A glutamine in a loop of the target, an addiction module antitoxin, sits where the two chains of an antibody Fv meet and makes hydrogen bonds with both.

Target sequence: MTDQPFIQVEASATFNRNLRTLAKKYRSIRNDIQPVIEQLQQGELPGDQIPGVSYAIFKLRVRNSDAQKGKSGGYRLIYYVKTATGIILLTVYTKSEQVDIAAKDIQSIIAEYEQQTINDEERDI

Starting design: VH: QVQLQESGPGLVKPSETLSLTCTVSGFSVSYGNLHWVRQAPGKGLEWLGVIDTEGSAFYNTPFTSRLTISVDTSKNQFSLKLSSVTAADTAVYYCARQQQFILDHWGQGTLVTVSS VL: EIVLTQSPDFQSVTPKEKVTITCRASQSVINFLHWYQQKPDQSPKLLIKHASTLVSGIPSRFSGSGSGTDFTLTINSLEAEDAATYYCQQGYSFPYTFGQGTKLEIK

In silico complex, binder last:
Amino acid sequence: MTDQPFIQVEASATFNRNLRTLAKKYRSIRNDIQPVIEQLQQGELPGDQIPGVSYAIFKLRVRNSDAQKGKSGGYRLIYYVKTATGIILLTVYTKSEQVDIAAKDIQSIIAEYEQQTINDEERDI
Amino acid sequence: QVQLQESGPGLVKPSETLSLTCTVSGFSVSYGNLHWVRQAPGKGLEWLGVIDTEGSAFYNTPFTSRLTISVDTSKNQFSLKLSSVTAADTAVYYCARQQQFILDHWGQGTLVTVSS
Amino acid sequence: EIVLTQSPDFQSVTPKEKVTITCRASQSVINFLHWYQQKPDQSPKLLIKHASTLVSGIPSRFSGSGSGTDFTLTINSLEAEDAATYYCQQGYSFPYTFGQGTKLEIK
């Protein structure tokens, strides 16, 4: 693991939409998330593996530097270990907006990501 | 010193509920995912289920109707209840800790016999 | 669920020989494949994590290889204390699953 090339970290369309929405309210979100992206690129896998899905999915709490101090303002970042060198950021939300994420929602985000990949390959032909 | 230790009755009557506790030390039950695994005499390892750091549990398909895993943070323990047991549930039961995606520490196991 | 199939189920071996145990997954587990040794009346002991990383304190005669669906545990120059049952386990997705086990005995 530590002698591997950089891990490729991509984002799903859902992640990008949610990030843009949260950035309107929380201006520092990109700075708050950046250290997690760097951890993932180095091959670290922070957070807890989510049960109940057939994919290697992890949930990670990320500090929200724009939220009031307390228990309900932090971000939840969901990511998918797709290959040995490929990680997909699936979604991001705050605990106050969404207590948890259902397996059905994770499956839908992955399906959308896979369709976007197919469409991009067809355009490049 | 990370340690896990199973405890509970070694003998359970058929149709009753098997109840086990795993006491952990050297780490908090809130630290990561916690698992139960069993092994019938002379057989292989069978994964039963997991509880996450937020108290949500996921059970292997054959056990979804009978198995409950719960955590008691005040006692630094987590537990297993398996209802409606039969002789097929006779096994050594292990608790285990997940670090990232590895079961890195296991208890020593406790034999539970289901017999009249 | 991801089924792990080990081969062989049983092997009787002479000390100093090289032993190879295989584990095939029904779908890719990337490198989230781990190997355990279990001696009679003991809990499983982790030998190899992430397909190929030797756990601290495990003798260097043990090694692991593979990725995706096909994995191998190798014992170079078997010793008598290596008589045990060996299990592969995938940690890629829940439910976690184990191979059926490979029992090694000394001739």

That glutamine is Q49. Binder residues are marked HC (heavy chain) or LC (light chain), and unmarked residues belong to the target. Numbering is sequential along each chain. All structures and binding effects here are computed, not measured.

## Step 1

HC N33 hydrogen-bonds to the Q49 backbone, and LC I30 rests against T83 and A84. What does HC N33D + LC I30F do to binding?

It is predicted to impair it greatly. No reliable complex emerges. A carboxylate may suit the Q49 backbone poorly, or the ring may crowd T83 and A84, but neither mutation is tested alone.

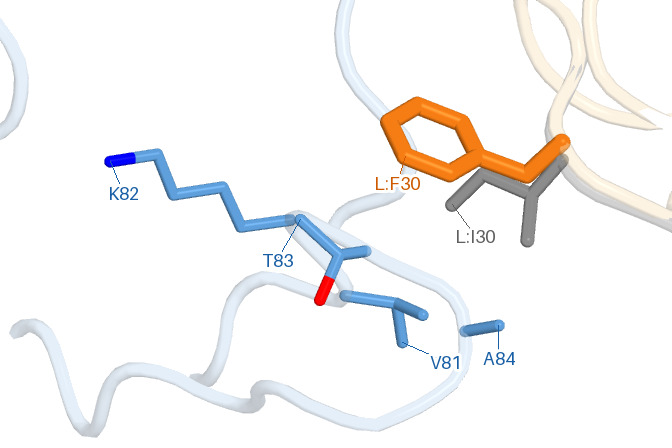
LC I30F, laid onto the earlier pose, with the old side chain gray, the new one orange and target V81, K82, T83 and A84 blue. Only one of the repeated predictions is pictured each time, with dashes for its possible hydrogen bonds; the description keeps to bonds found in a majority of the models.

## Step 2

HC A57 and LC N31 make no lasting contact, while LC Y92 lies against Y55 and A56 and bonds to Q49 through its backbone. Is binding worse or better with HC A57T + LC N31R + LC Y92L?

Worse, by prediction. The binder's placement is uncertain, so contacts cannot explain the loss.

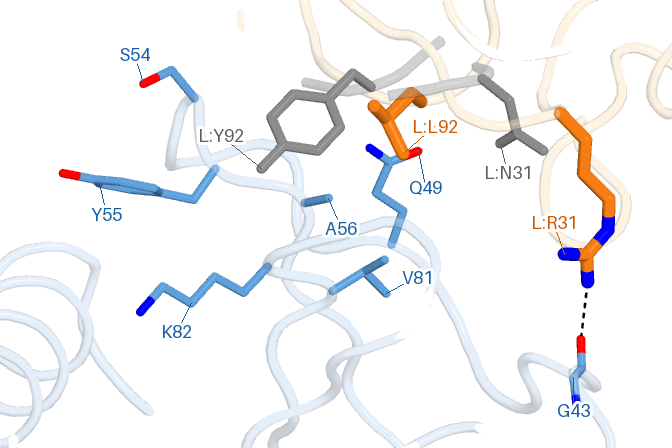
LC Y92L and LC N31R, with target residues including G43, Q49, Y55 and A56.

## Step 3

HC A57, in CDR-H2, has no steady partner. Would HC A57T alone hurt the binder's grip?

No, computed binding holds about steady. The threonine grazes P51, and LC G91 loses its backbone bond to Q49. This mutation by itself seems not to account for step 2.

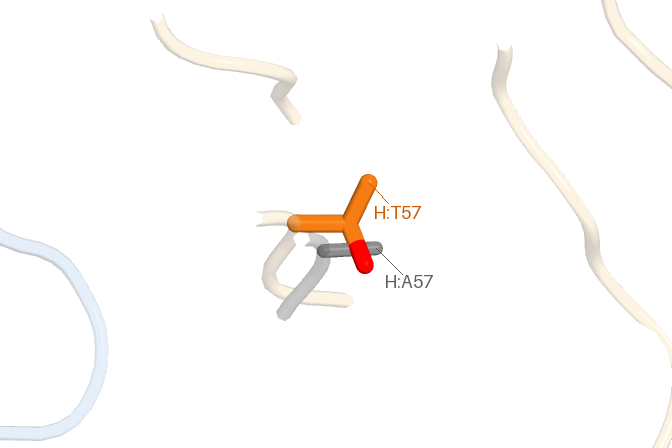
HC A57T, with no target residue near enough to draw.

## Step 4

HC N33 bonds to the Q49 backbone, HC E54 forms a salt bridge with K59 near the acidic D100, and LC F32 covers L45 and V81. Does HC N33D + HC E54Y + LC F32R bind more tightly than the working design, still the starting sequence?

No, it is predicted to bind far less tightly. There is no dependable pose. Losing the salt bridge, putting a charge on a hydrophobic patch and placing aspartate by Q49 could each contribute.

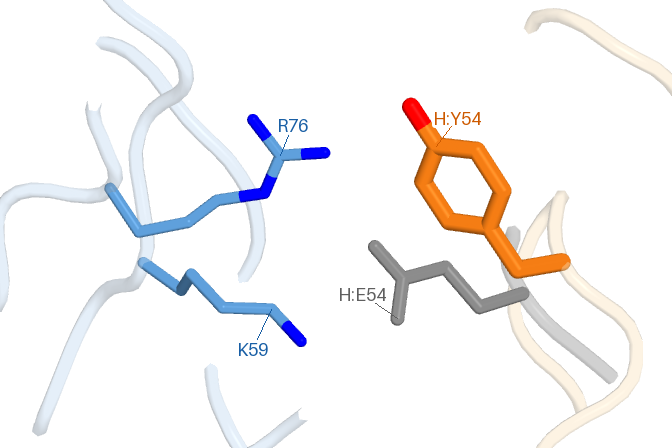
HC E54Y, laid onto the earlier pose, with target K59 and R76.

## Step 5

In CDR-L3, the LC G91 backbone bonds to Q49, LC S93 meets S54, and LC F94 lies across Q49, I50 and P51. Is LC G91R + LC S93G + LC F94L expected to keep, gain or lose binding?

It is expected to lose a great deal. The complex cannot be modelled with confidence. Arginine may not fit where glycine sat, and the other mutations shrink side chains that touch the target loop.

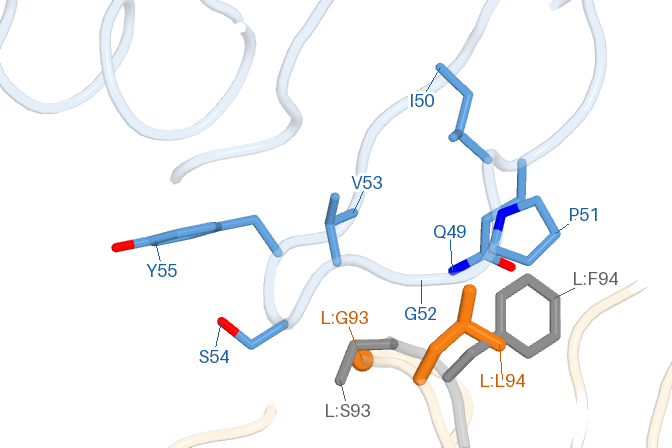
LC F94L and LC S93G, laid onto the earlier pose, with target Q49 through Y55.

## Step 6

LC Y96 hydrogen-bonds to Q49. If only improvements are worth keeping, does LC Y96W qualify?

It doesn't; predicted binding is about flat. Tryptophan only brushes Q49, which suggests that the tyrosine's bond is dispensable when another large ring fills the position.

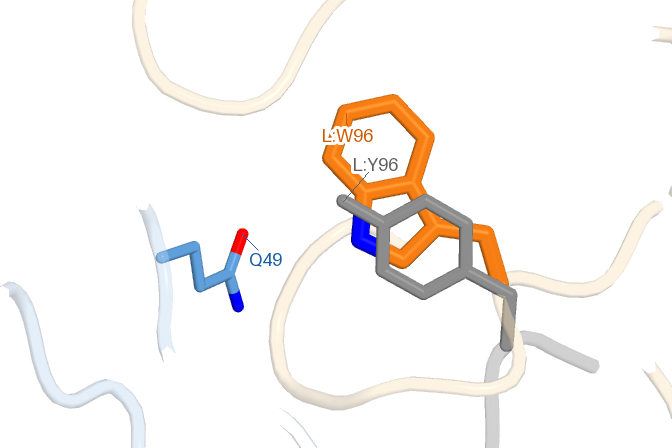
LC Y96W beside target Q49.

## Step 7

HC F101, in CDR-H3, presses on target L45 and F58. LC Y92 contacts Y55, A56 and, through its backbone, Q49. What does HC F101N + LC Y92L do to binding?

It improves predicted binding, and both mutations enter the working design. HC N101 lightly touches target Q49 and F58, while LC L92 keeps the backbone bond without the tyrosine's packing. LC F32 now reaches A56, and LC Y96 settles against Q49. Smaller side chains may let their neighbours sit closer, though neither mutation can be credited alone.

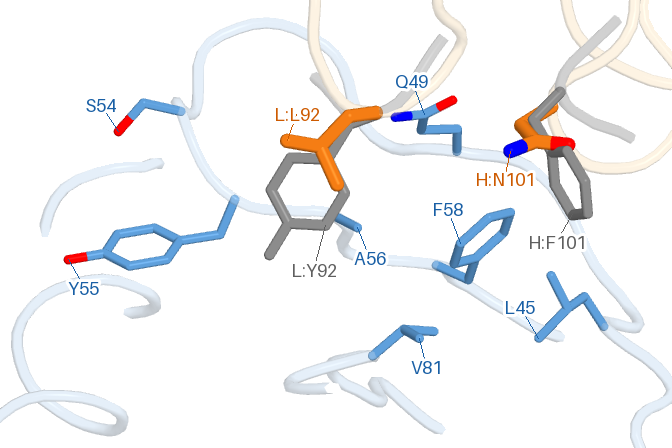
LC Y92L and HC F101N, with target residues including L45, Q49, Y55, A56 and F58.

## Step 8

HC G32 skims D48, while HC Q98 and LC Y96 both hydrogen-bond to Q49. Is binding worse or better with HC G32E + HC Q98T + LC Y96F?

Far worse, in the prediction. No trustworthy pose results. Shortening HC Q98 while removing the tyrosine hydroxyl may leave Q49 short of partners, and D48 may repel the new glutamate.

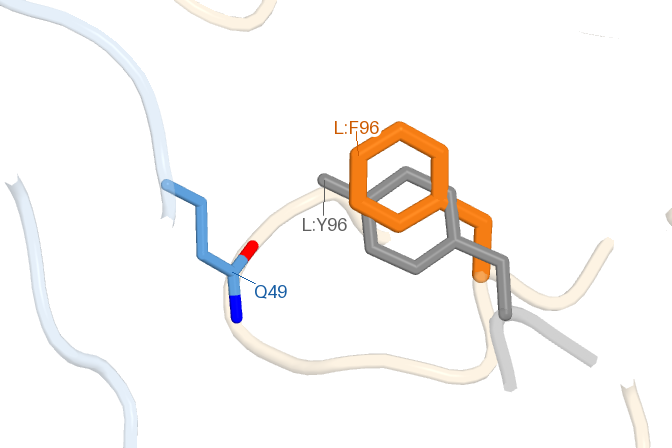
LC Y96F beside target Q49.

## Step 9

HC E54 pairs with K59 near D100, HC F58 leans on P51, and HC Q98 bonds to Q49. Would HC E54D + HC F58G + HC Q98S hurt the binder's grip?

Yes, modelled binding weakens sharply. The new contacts cannot be established. Every mutation shortens a contacting side chain: glycine removes the aromatic face that suits a proline ring, and serine may fall short of Q49.

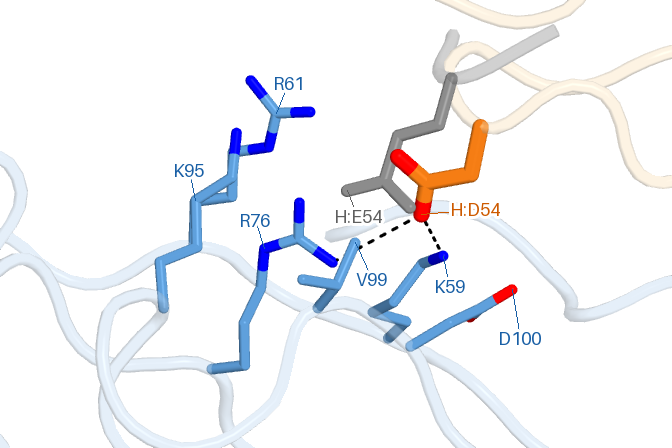
HC E54D, with target residues including K59, R76 and D100.

## Step 10

In the working design, LC S93 only grazes Q49, V53 and S54. Does the LC S93L variant bind more tightly?

Yes, it is predicted to, and the mutation is kept. Leucine packs against S54 and Y55, although the LC F32 contact with A56 and the LC Y96 packing on Q49 lapse. The longer nonpolar side chain probably covers surface that serine could hardly reach.

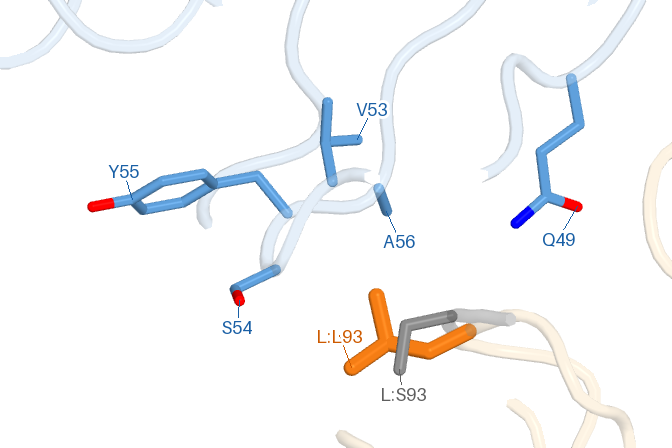
LC S93L, with target Q49, V53, S54, Y55 and A56.

## Step 11

HC S56 and LC N31 have no stable contacts, and LC Y96 bonds to Q49. Should HC S56K + LC N31R + LC Y96W keep, gain or lose binding?

It is expected to gain, and all three join the working design. LC R31 hydrogen-bonds to the G43 backbone, LC W96 bonds to Q49, and HC K56 finds no steady partner.

Elsewhere, HC Q98 gains a bond to the Q49 backbone, HC V50 meets P51, and HC E54 meets D100. D48 loses its bond with HC T53, but also its contact with the like-charged HC D52. Arginine's reach and reduced repulsion are plausible reasons, but the contributions cannot be separated.

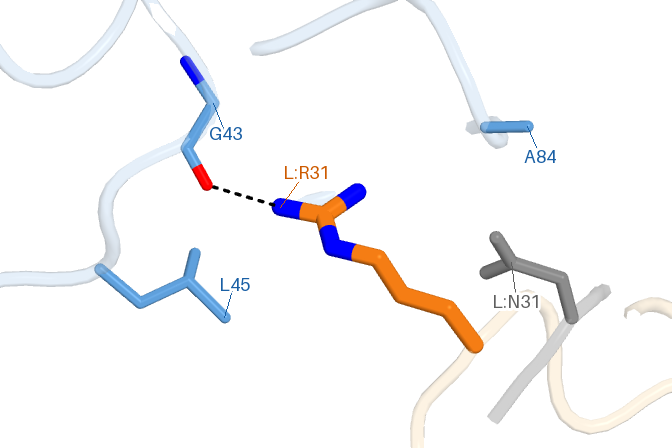
LC N31R, with target G43, L45 and A84.

## Step 12

HC E54 now lies against the like-charged D100, and LC G91 scarcely meets Q49. With a budget only for improvements, does HC E54D + LC G91S qualify?

It doesn't; predicted binding falls steeply. HC D54 forms salt bridges with K59 and R76, still near D100, and the LC S91 backbone bonds to Q49. However, HC Q98 loses its bond to the Q49 backbone, and HC Q100 loses its bonds to L45 and D48. Loosening CDR-H3 may outweigh the new contacts.

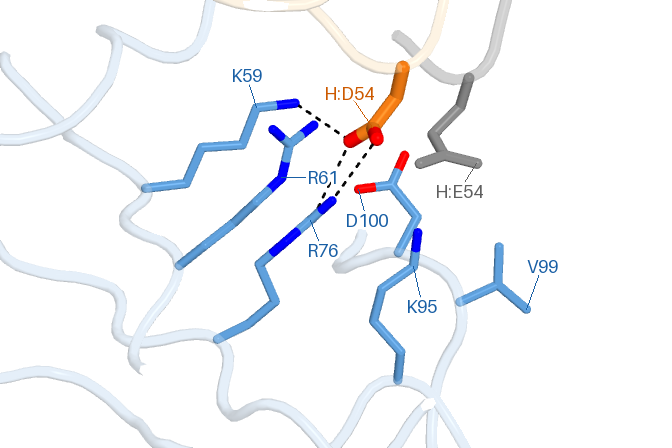
HC E54D, with target residues including K59, R61, R76 and D100.

## Step 13

LC F32, in CDR-L1, covers L45 and V81. What does LC F32E do to binding?

It severely impairs computed binding. Glutamate still touches L45 but leaves V81, and HC Q100 loses its bonds to the L45 and Q49 backbones. A carboxylate is costly to strip of water, and this nonpolar patch probably offers little in return.

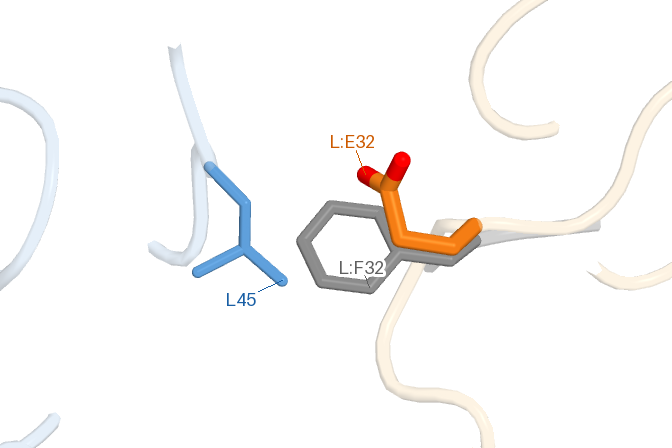
LC F32E beside target L45, with the old binder laid onto the new pose.

## Step 14

LC G91 makes only glancing contact with Q49. Is binding worse or better with LC G91S alone?

Much worse, as modelled. LC S91 gains a backbone bond to Q49 and HC E54 pairs with K59, but HC Q98 and LC W96 lose their bonds to Q49, and LC R31 its bond to G43. Even a small side chain here seems to disturb the fit around Q49. That could also account for steps 5 and 12.

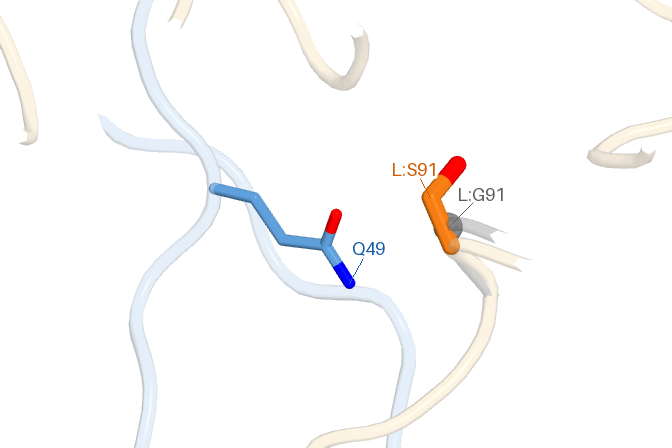
LC G91S beside target Q49.

## Step 15

HC F58 covers P51 and G52, HC Q98 bonds to the Q49 backbone, and LC F94 spans Q49, I50 and P51. Would HC F58S + HC Q98F + LC F94M hurt the binder's grip?

Yes, predicted binding is far weaker. The binder finds no convincing placement. Removing the rings around P51 and replacing a polar partner of Q49 with a bulky nonpolar one are both possible causes.

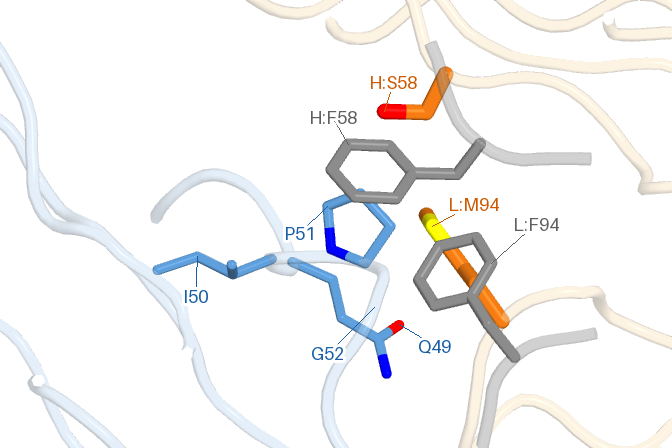
LC F94M and HC F58S, with target Q49, I50, P51 and G52.

## Step 16

HC Y31, in CDR-H1, just brushes R61. Does HC Y31H bind more tightly than the working design?

No, it is predicted to bind about as tightly, and it is not kept. Histidine makes no lasting contact, suggesting that the touch on R61 contributes little.

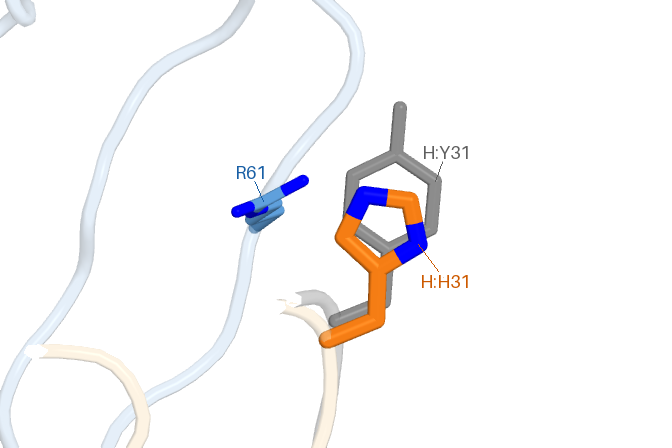
HC Y31H with target R61.

## What the target wants

The best design is the one from step 11, carrying HC S56K + HC F101N + LC N31R + LC Y92L + LC S93L + LC Y96W. Its predicted binding is far better than the start's, and its interface is modelled with confidence.

Final design: VH: QVQLQESGPGLVKPSETLSLTCTVSGFSVSYGNLHWVRQAPGKGLEWLGVIDTEGKAFYNTPFTSRLTISVDTSKNQFSLKLSSVTAADTAVYYCARQQQNILDHWGQGTLVTVSS VL: EIVLTQSPDFQSVTPKEKVTITCRASQSVIRFLHWYQQKPDQSPKLLIKHASTLVSGIPSRFSGSGSGTDFTLTINSLEAEDAATYYCQQGLLFPWTFGQGTKLEIK

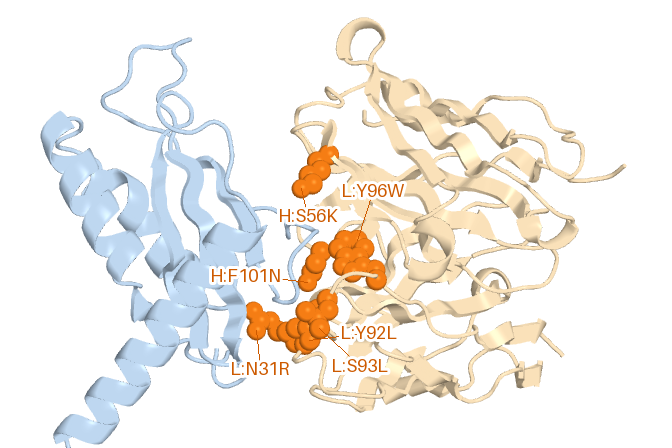
The final complex, with the target pale blue, the binder pale orange and the side chains that differ from the start as orange spheres.

The predictions favor surrounding Q49 with hydrogen-bond partners: neutral amides at HC N33 and HC Q98 for its backbone, a ring able to donate a bond at LC 96, and the backbones of LC L92 and HC Q100. HC Q100 also bonds to L45 and D48, and LC 91 is best left as glycine.

Around this polar centre they favor nonpolar cover: LC F32 on L45 and V81, LC I30 on T83 and A84, the rings of HC F58 and LC F94 on P51, and LC L93 on Y55. Of these, single mutations support only LC F32 and LC L93. Smaller residues at HC 101 and LC 92, and an arginine at LC 31 reaching G43, are favored as parts of combinations.

The predictions argue against a side chain at LC 91 and a charge at LC 32. Variants replacing HC N33, HC F58, HC Q98 or LC F94 also fare badly, though always alongside other mutations. Salt bridges to K59 or R76 do not appear to repay the loss of hydrogen bonds around Q49.